# Antibody Fv against an Omnitrophota DNA-repair methyltransferase: what each mutation did

The target is a methylated-DNA–[protein]-cysteine S-methyltransferase from an unclassified Candidatus Omnitrophota bacterium; the sequence may be only one domain of it. Enzymes of this family repair alkylated DNA by moving the alkyl group onto one of their own cysteines.

Target: MTEFEKKVLREVIKIPLGQTRTYKEIAQGIGKPSSFRAVAKVLKNNPYPFFIPCHRVIYSHEKGLGGYSLGRDLKKKLLDLEKKIREELEK

The binder is an antibody Fv, a heavy and a light variable domain. This was the starting template:

Starting design: VH: QVQLVQSGAEVKKPGSSVKVSCKASGGTFRNAYISWVRQAPGQGLEWMGGIFLILGVSNYAQKFQGRVTITADESTSTAYMELSSLRSEDTAVYYCARMDIDRGLHGYLDVWGQGTMVTVSS VL: QSVLTQPPSVSGAPGQRVTISCTGGNSNILIGKYVHWYQQLPGAAPKLLIYGKNNRASGVPDRFSGSQSGTSASLAITGLQADDEADYYCQSTLRGEVRVFFGGGTQLTVL

Folding the sequences together gives this model.
């Protein structure tokens, strides 16, 4: 695993339950703001898919749509589930 | 096969800190997530946090955020949990437990340490 | 707050079958895809008993089994023995989470 790949995974694992980040925000967070395509490739090839929450990373244009399109159908279902869990844990 | 051996029991005063060690043997230390779970007398299991060893990233339960620090030393195959600002309700047995990240699909704790009793007495 | 609900206690006679439930509350969101089970004998550390739906940990006899349906999971123990007297915990995780969620525990008494 390259140092770039580790930096990406470290940044993604920090995303709290029920929150999201864009690929661009991840690239910015690791100090390589123009590398968002490479970030997407790292997350597509994520070696720890059940422990690194790649589903919490979305495209930036979807973030501007007011929550109607948060990603693929499965991503939306997982993110909606996580929001409910977060609300239950905060009670 | 894989074993987790913890440091011995400790008696502490309120306001002090405790650092519990968890040494792994008989397996690959780096391909794991080491969790810390405590159990107050007569109570259930409570997850405190853990460390993702290959990434060197620690995670904490919100309840313990700011009071707990979890670290690891790969050269000695040892994880550490330090709890600060101790109070009487922190009296508990503290366990380390391993989650094998190579098996990935299930998120279960397959190996547990023997536990470390920490008593906080006034 | 426990997101997984277990009965506080169950009992059974030697040779009988008992079950211990683990429920995710009113919503399916509190049980992850897999529920795992731990046995804690008096004075001992917990040990893994069942992982995934129904995979037994090494050395666990086949009279221990697990099942899952909807928001519920169940641990079944057949041929109950005195040595089964212990506390039992269910546990779940979510995809993308290293945090584990424990049930409150069930004290099994063998009569």
């Amino acid at each position: 695993m390259t140092e770039f790949e580790k930096k990406v995974l470290r940044e993604v694992i920090k995303i709290p339950l029920g929150q999201t980040r864009t690929y661009k925000e991840i690239a910015q967070g690791i100090g390589k703001p123009s590398s968002f395509r490479a970030v997407a490739k790292v997350l597509k090839n994520n070696p720890y898919p059940f422990f690194i929450p790649c589903h919490r990373v979305i495209y930036s244009h979807e973030k501007g749509l007011g929550g109607y399109s948060l990603g693929r159908d499965l991503k939306k279902k997982l993110l909606d589930l996580e929001k409910k869990i977060r609300e239950e844990l905060e009670k | 096969q894989v074993q987790l051996v913890q440091s011995g029991a400790e008696v502490k005063k309120p306001g002090s800190s405790v650092k519990v060690s968890c040494k792994a043997s008989g397996g690959t230390f780096r391909n794991a997530y080491i969790s810390w779970v405590r159990q107050a007398p007569g109570q259930g299991l409570e997850w405190m946090g853990g460390i993702f060893l290959i990434l060197g990233v620690s995670n904490y339960a919100q309840k313990f955020q700011g009071r707990v620090t979890i670290t690891a030393d790969e050269s000695t195959s040892t994880a550490y949990m330090e709890l600060s600002s101790l109070r009487s309700e922190d009296t508990a047995v503290y366990y380390c437990a391993r989650m094998d990240i190579d098996r990935g699909l299930h998120g279960y704790l397959d190996v547990w340490g023997q536990g470390t009793m920490v008593t906080v007495s006034s | 707050q426990s997101v997984l609900t277990q009965p506080p206690s169950v009992s059974g006679a030697p040779g009988q079958r008992v079950t211990i439930s683990c429920t995710g509350g009113n919503s399916n969101i509190l049980i992850g895809k897999y529920v795992h089970w731990y046995q804690q004998l008096p004075g001992a550390a917990p040990k893994l008993l069942i992982y995934g739906k129904n995979n037994r940990a090494s050395g666990v006899p086949d009279r221990f089994s697990g099942s899952q349906s909807g928001t519920s999971a169940s641990l079944a123990i057949t041929g109950l023995q005195a040595d089964d007297e212990a506390d039992y915990y269910c546990q779940s995780t979510l995809r993308g989470e290293v945090r584990v969620f424990f049930g409150g525990g069930t004290q099994l008494t063998v009569l």

Structures and outcomes here are all computed, not measured, and real binding may differ. H: and L: mark the binder's heavy and light chains, and residues without a prefix belong to the target. Numbers run sequentially along each chain, not by an antibody numbering scheme.

## The site and the starting interface

The site has three parts. One is an N-terminal helix with Lys6, Leu9, Arg10 and Ile13. The second is a loop running from Tyr48 to Pro53, with Phe50 and Phe51 exposed and His55 and Arg56 just after it. The third is the C-terminal helix, with Leu81, Lys84, Ile85, Glu88 and Leu89. It is a largely greasy surface with charges scattered around it.

In the starting model, the heavy chain covered the first helix and the loop. H:Phe52 sat against Ile13, Tyr48, Phe51 and Ile52, while H:Leu55 lay over Lys6, Leu9 and Arg10. The light chain reached the loop through CDR-L3, where L:Glu97 formed a salt bridge with Arg56. L:Ile29 and L:Phe101 touched the C-terminal helix.

## CDR-H2 and CDR-H3 over the first helix and the loop

The first mutant carried H:D102R, in CDR-H3. For this binder, the mutation was predicted to help binding, and it became part of the template. H:Asp102 had made no lasting contact with the target, and H:Arg102 only grazed Tyr48. That is thin evidence for a gain, so the contacts don't really explain it.

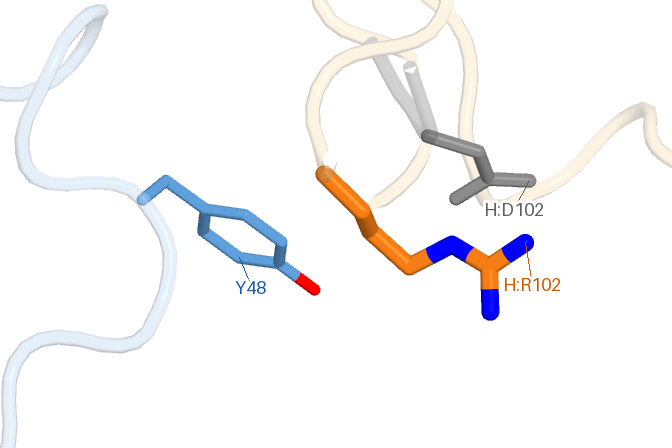
Close-up of H:D102R with target residue Tyr48; the old side chain is gray, the new one orange and the target blue. Dashes in these pictures mark polar contacts in a single prediction; the text counts only contacts that most of the models share.

Next came H:F52N + H:V57M, both in CDR-H2. The predicted change in binding was a decrease, so the template stayed as it was. H:Phe52 had covered Ile13, Tyr48, Phe51 and Ile52; H:Asn52 kept only a light touch on Ile13. H:Met57 held the old valine's contacts with Arg10 and Ile13 and added Lys14. Nearby, H:Ile101 lost Tyr48. A small polar side chain probably suits this greasy patch less than an aromatic ring does, but the two mutations were never separated.

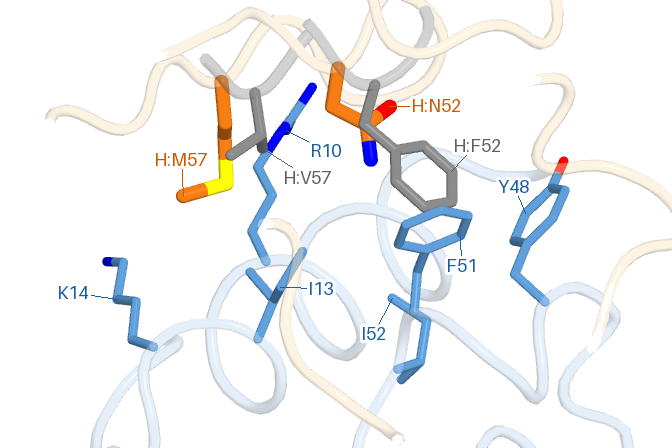
Close-up of H:F52N + H:V57M with target residues Arg10, Ile13, Lys14, Tyr48, Phe51 and Ile52.

H:I54E changed another CDR-H2 residue. Against the template, it likely lost on binding, and it was dropped. H:Ile54 had rested lightly on Met1, Lys6 and Tyr48. H:Glu54 made a hydrogen bond to Tyr48 instead, while H:Phe52 lost its contact with Ile52. One plausible reading is that a negative charge was costly next to so much nonpolar surface, even with a new hydrogen bond.

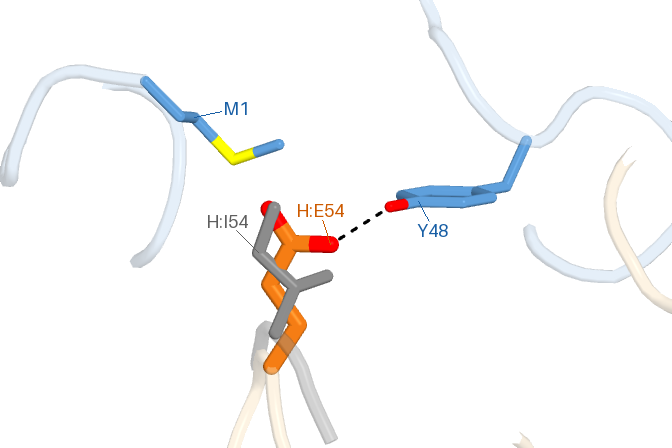
Close-up of H:I54E with target residues Met1 and Tyr48.

H:H106V was in CDR-H3, facing the loop. With this mutation, predicted binding to the target stayed about level, and the template kept its histidine. H:His106 had contacted Phe50; H:Val106 contacted both Phe50 and Phe51. Both side chains kept hold of Phe50, which may be why the swap mattered so little.

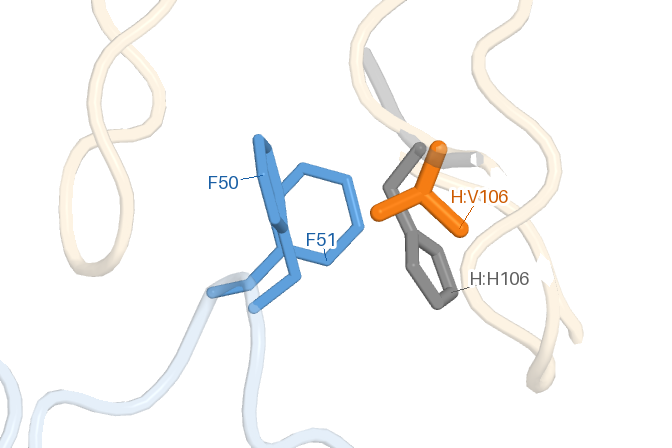
Close-up of H:H106V with target residues Phe50 and Phe51.

The following mutant combined H:L55W in CDR-H2 with H:M99W in CDR-H3. For this binder, the pair was predicted to hinder binding, and neither was kept. H:Trp55 looked busier than the leucine: it kept Lys6, Leu9 and Arg10, added Ile13 and Phe51, and its side chain hydrogen-bonded to the backbone of Lys6. The residue's own backbone bond to Arg10 survived. H:Trp99 stayed on Phe51, as the methionine had, and H:Val57 picked up Lys14. However, H:Phe52 lost Tyr48 and Ile52. The added bulk may have pushed that phenylalanine aside, though the model can't say which tryptophan was responsible.

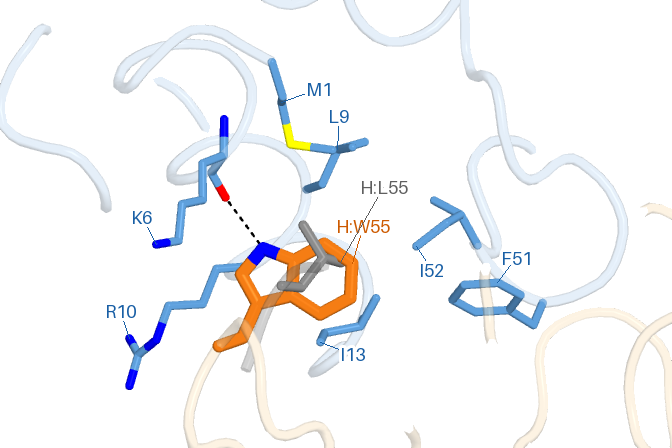
Close-up of H:L55W with target residues Met1, Lys6, Leu9, Arg10, Ile13, Phe51 and Ile52.

## CDR-L3 and CDR-L1, from the loop to the C-terminal helix

L:V98N was in CDR-L3, beside Phe51. The predicted change in binding was an increase, and the mutation joined the template. L:Val98 had made only slight contact with Phe51, whereas L:Asn98 settled firmly against it. Next door, the side chain of L:Glu97 gained a hydrogen bond to the backbone of Leu17, while L:Arg95 lost Leu78. The firmer hold on the loop may account for the gain.

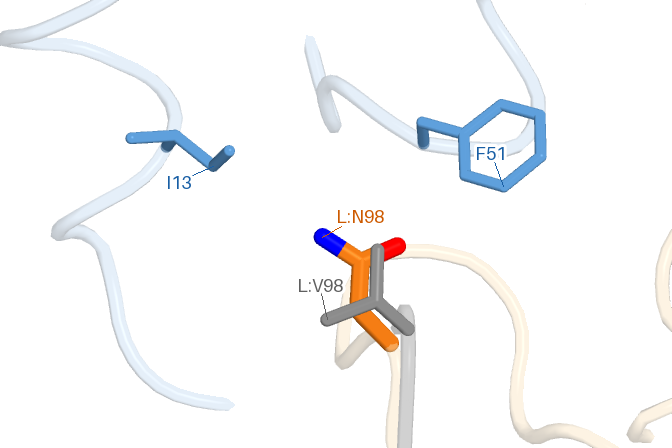
Close-up of L:V98N with target residues Ile13 and Phe51.

L:N28Y moved to CDR-L1, near the C-terminal helix. Against the template, it likely tied on binding, and the asparagine stayed. L:Asn28 had touched Ile85 and hydrogen-bonded to Glu88; L:Tyr28 held on to nothing on the target. Losing those contacts at no clear predicted cost suggests they contributed little, but the contacts alone don't explain the tie.

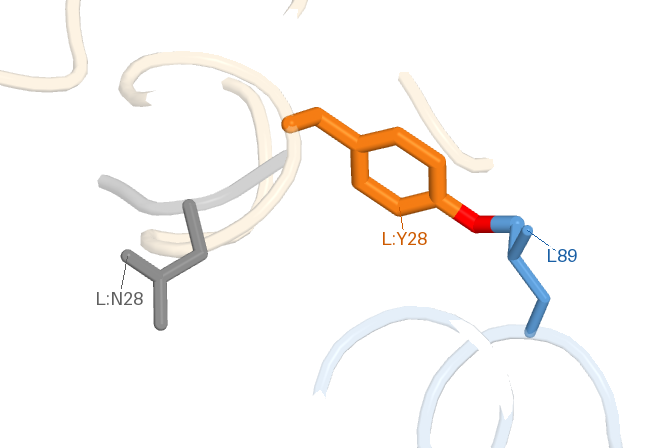
Close-up of L:N28Y, with the old binder laid onto the new pose and target residue Leu89 drawn.

## Phe50, Tyr48 and the C-terminal helix

H:H106M returned to the CDR-H3 position where valine had been tried. With this mutation, predicted binding to the target dropped, and the template was unchanged. H:His106 was by now in contact with both Phe50 and Phe51, while H:Met106 only skimmed Phe50. H:Arg30 also moved away from Lys6, which should have eased a clash of like charges, so that doesn't explain the drop. The weaker hold on Phe50 is the likelier reason, and it fits the valine result.

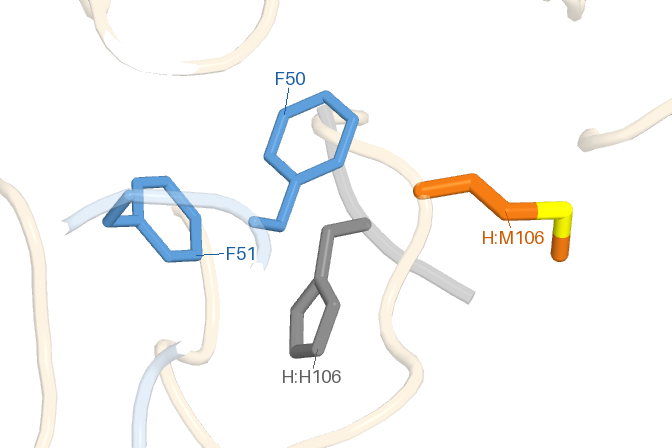
Close-up of H:H106M with target residues Phe50 and Phe51.

The next mutant paired H:I54A in CDR-H2 with L:I31L in CDR-L1. For this binder, the pair was predicted to help binding, and both mutations were carried forward. Their direct contacts actually shrank: H:Ala54 grazed Tyr48 where isoleucine had sat against it, and L:Leu31 lost the isoleucine's contacts with Leu81 and Ile85. The gains were beside them in CDR-L1. The backbone of L:Asn26 hydrogen-bonded to Glu88, and L:Ile29 reached Leu81 and Lys84. That better grip on the C-terminal helix may be behind the improvement, but neither mutation can be given the credit.

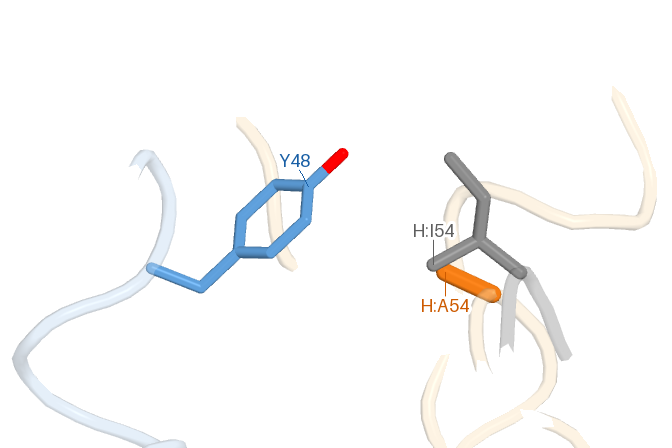
Close-up of H:I54A with target residue Tyr48.

L:N26Q + L:F101M changed CDR-L1 and CDR-L3 together. The predicted change in binding was a large decrease, and the template stayed put. L:Gln26 lost the backbone hydrogen bond to Glu88, and L:Met101 lost the phenylalanine's contact with Leu89. H:Phe52 also came off Ile13, H:Leu55 off Ile52 and L:Ile29 off Leu81. New contacts from H:Met99 to Phe51, and from L:Ser27 and L:Leu31 to Ile85, evidently didn't compensate. Losing two holds on the C-terminal helix at once is a reasonable explanation, but the share of each mutation is unknown.

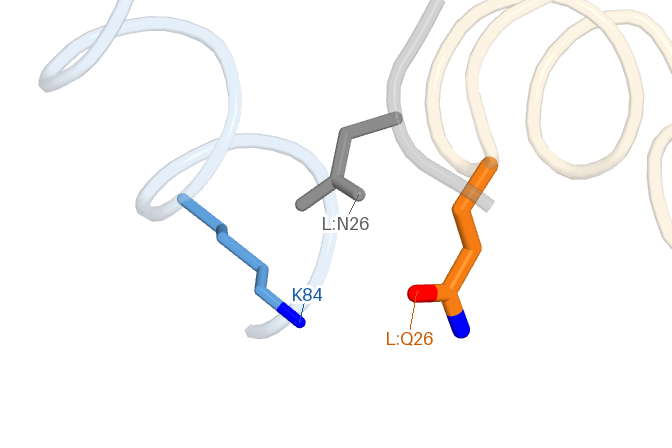
Close-up of L:N26Q, with the old binder laid onto the new pose and target residue Lys84 drawn.

## The charged stretch of CDR-L3

L:R95W replaced an arginine lying over Pro49, Phe50, His55 and Leu78. Against the template, it likely lost on binding by a wide margin, and it was discarded. L:Trp95 was hardly idle: it contacted Phe50, Leu70, Leu74 and Leu78, and its side chain hydrogen-bonded to the backbone of Pro49. H:Met99 gained Phe51 as well. Elsewhere, H:Leu55 lost Ile52, H:His106 lost Phe51, and L:Asn26 lost its backbone bond to Glu88. The bulky ring may have won its own contacts at the expense of the rest of the interface.

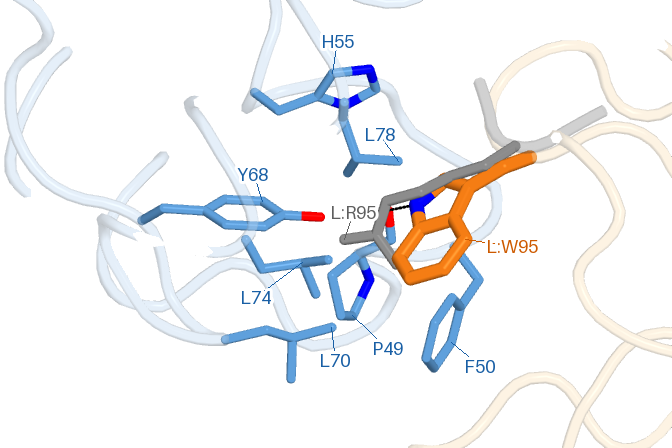
Close-up of L:R95W with target residues Pro49, Phe50, His55, Tyr68, Leu70, Leu74 and Leu78.

L:E97T was two residues along. With this mutation, predicted binding to the target dropped, and the glutamate was kept. L:Glu97 had a salt bridge with Arg56, a side-chain hydrogen bond to the backbone of Leu17, and contact with Leu17 itself. L:Thr97 kept only the last of these. L:Leu31 gained Leu81 and Ile85, while L:Ile29 lost Leu81 and Lys84 and H:Phe52 lost Ile13. The simplest reading is that threonine has no charge to pair with Arg56.

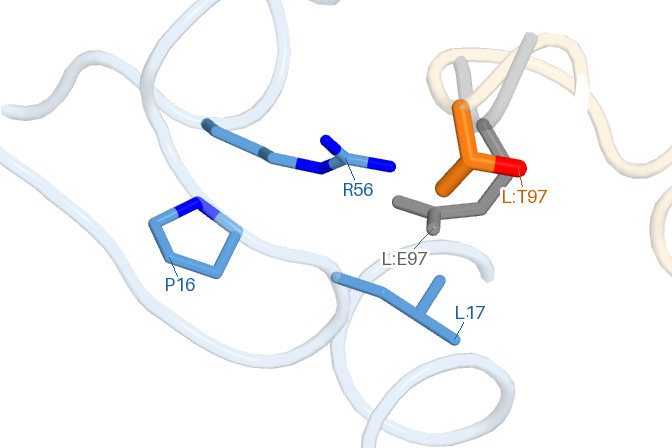
Close-up of L:E97T with target residues Pro16, Leu17 and Arg56.

## The CDR-H3 loop itself

H:G107K put a long, charged side chain where glycine had just brushed Phe50. For this binder, the mutation was predicted to hinder binding badly, and it was rejected. H:Lys107 did hydrogen-bond through its side chain to the backbone of Phe50 and touch Phe51, and H:Leu105 gained Phe50. But H:His106 lost Phe50 and H:Leu55 lost Arg10, while H:Arg30 moved away from Lys6. The extra size may have crowded out its neighbor, H:His106.

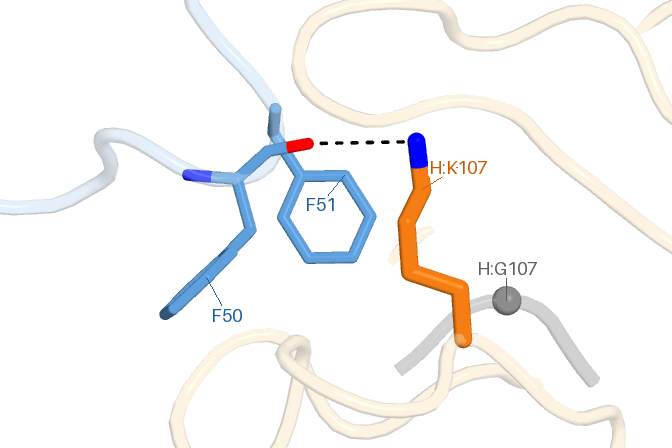
Close-up of H:G107K with target residues Phe50 and Phe51.

H:D100N removed a negative charge with almost no change in size. The predicted change in binding was again a large decrease, and the aspartate stayed. H:Asp100 had only skimmed Phe51, and H:Asn100 touched nothing. The visible losses were in CDR-H2: H:Phe52 lost Ile13, and H:Leu55 lost Arg10 and Ile52. The charge seems to matter, but the contacts don't show how.

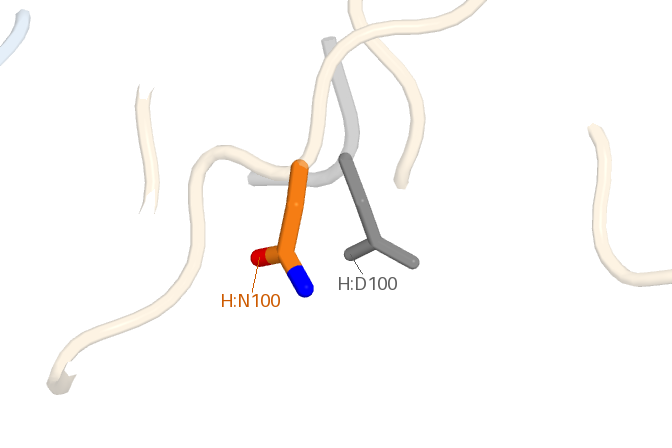
Close-up of H:D100N, where no target residue is close enough to be drawn.

H:I101P changed the residue next to it. Against the template, it likely lost on binding, and the isoleucine stayed. H:Pro101 kept both of the old contacts, Tyr48 and Phe51. There were even gains: H:Asn31 hydrogen-bonded to Tyr48, H:Tyr33 met Phe51, and H:Ala54 sat more firmly on Tyr48. Against that, H:Leu55 lost Ile52, H:His106 lost Phe51, and H:Arg30 moved away from Lys6. This tally doesn't clearly explain the drop.

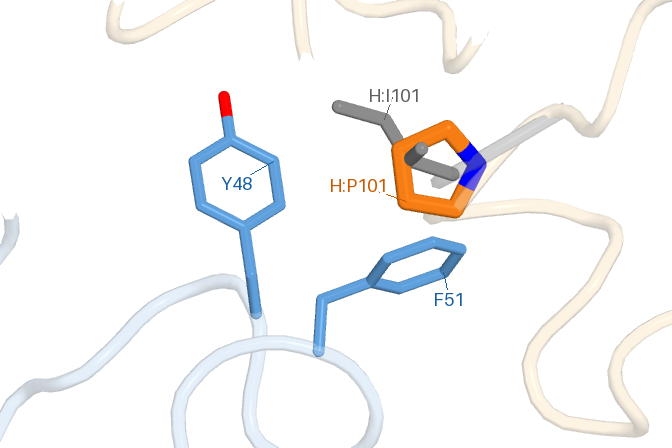
Close-up of H:I101P with target residues Tyr48 and Phe51.

## The best design

The best design was therefore the template with H:D102R, L:V98N, H:I54A and L:I31L. It was predicted to bind far better than the starting design, with a confidently modelled interface.

Final design: VH: QVQLVQSGAEVKKPGSSVKVSCKASGGTFRNAYISWVRQAPGQGLEWMGGIFLALGVSNYAQKFQGRVTITADESTSTAYMELSSLRSEDTAVYYCARMDIRRGLHGYLDVWGQGTMVTVSS VL: QSVLTQPPSVSGAPGQRVTISCTGGNSNILLGKYVHWYQQLPGAAPKLLIYGKNNRASGVPDRFSGSQSGTSASLAITGLQADDEADYYCQSTLRGENRVFFGGGTQLTVL

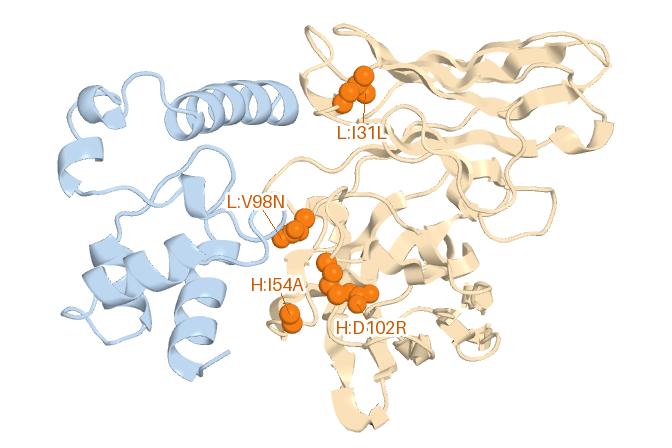
The whole final complex, with the target pale blue, the binder pale orange and the side chains that differ from the start shown as orange spheres.

## What this target wants from a binder

The predictions favored a greasy heavy-chain surface over the first helix and the loop. H:Phe52 and H:Leu55 carried much of it, and both were best left alone, although each was tested only alongside a second mutation. At H:54, glutamate looked unfavorable; alanine was acceptable, at least together with L:I31L.

In CDR-H3, the predictions favored a side chain at H:106 that keeps hold of Phe50: histidine and valine did about equally well, and methionine did worse. They also favored glycine at H:107, aspartate at H:100, isoleucine at H:101 and arginine rather than aspartate at H:102. The reasons at 100, 101 and 102 remain unclear.

In CDR-L3, the case for polar and charged residues was stronger: arginine at L:95 over Phe50, glutamate at L:97 to pair with Arg56, and asparagine at L:98 against Phe51. On the C-terminal helix, L:Asn26 and L:Phe101 were worth keeping as a pair, while L:28 tolerated change.

The main thing to avoid was judging a mutation by its own new contacts. H:G107K, L:R95W and the pair containing H:L55W all gained some, yet were predicted to bind worse as contacts elsewhere slipped.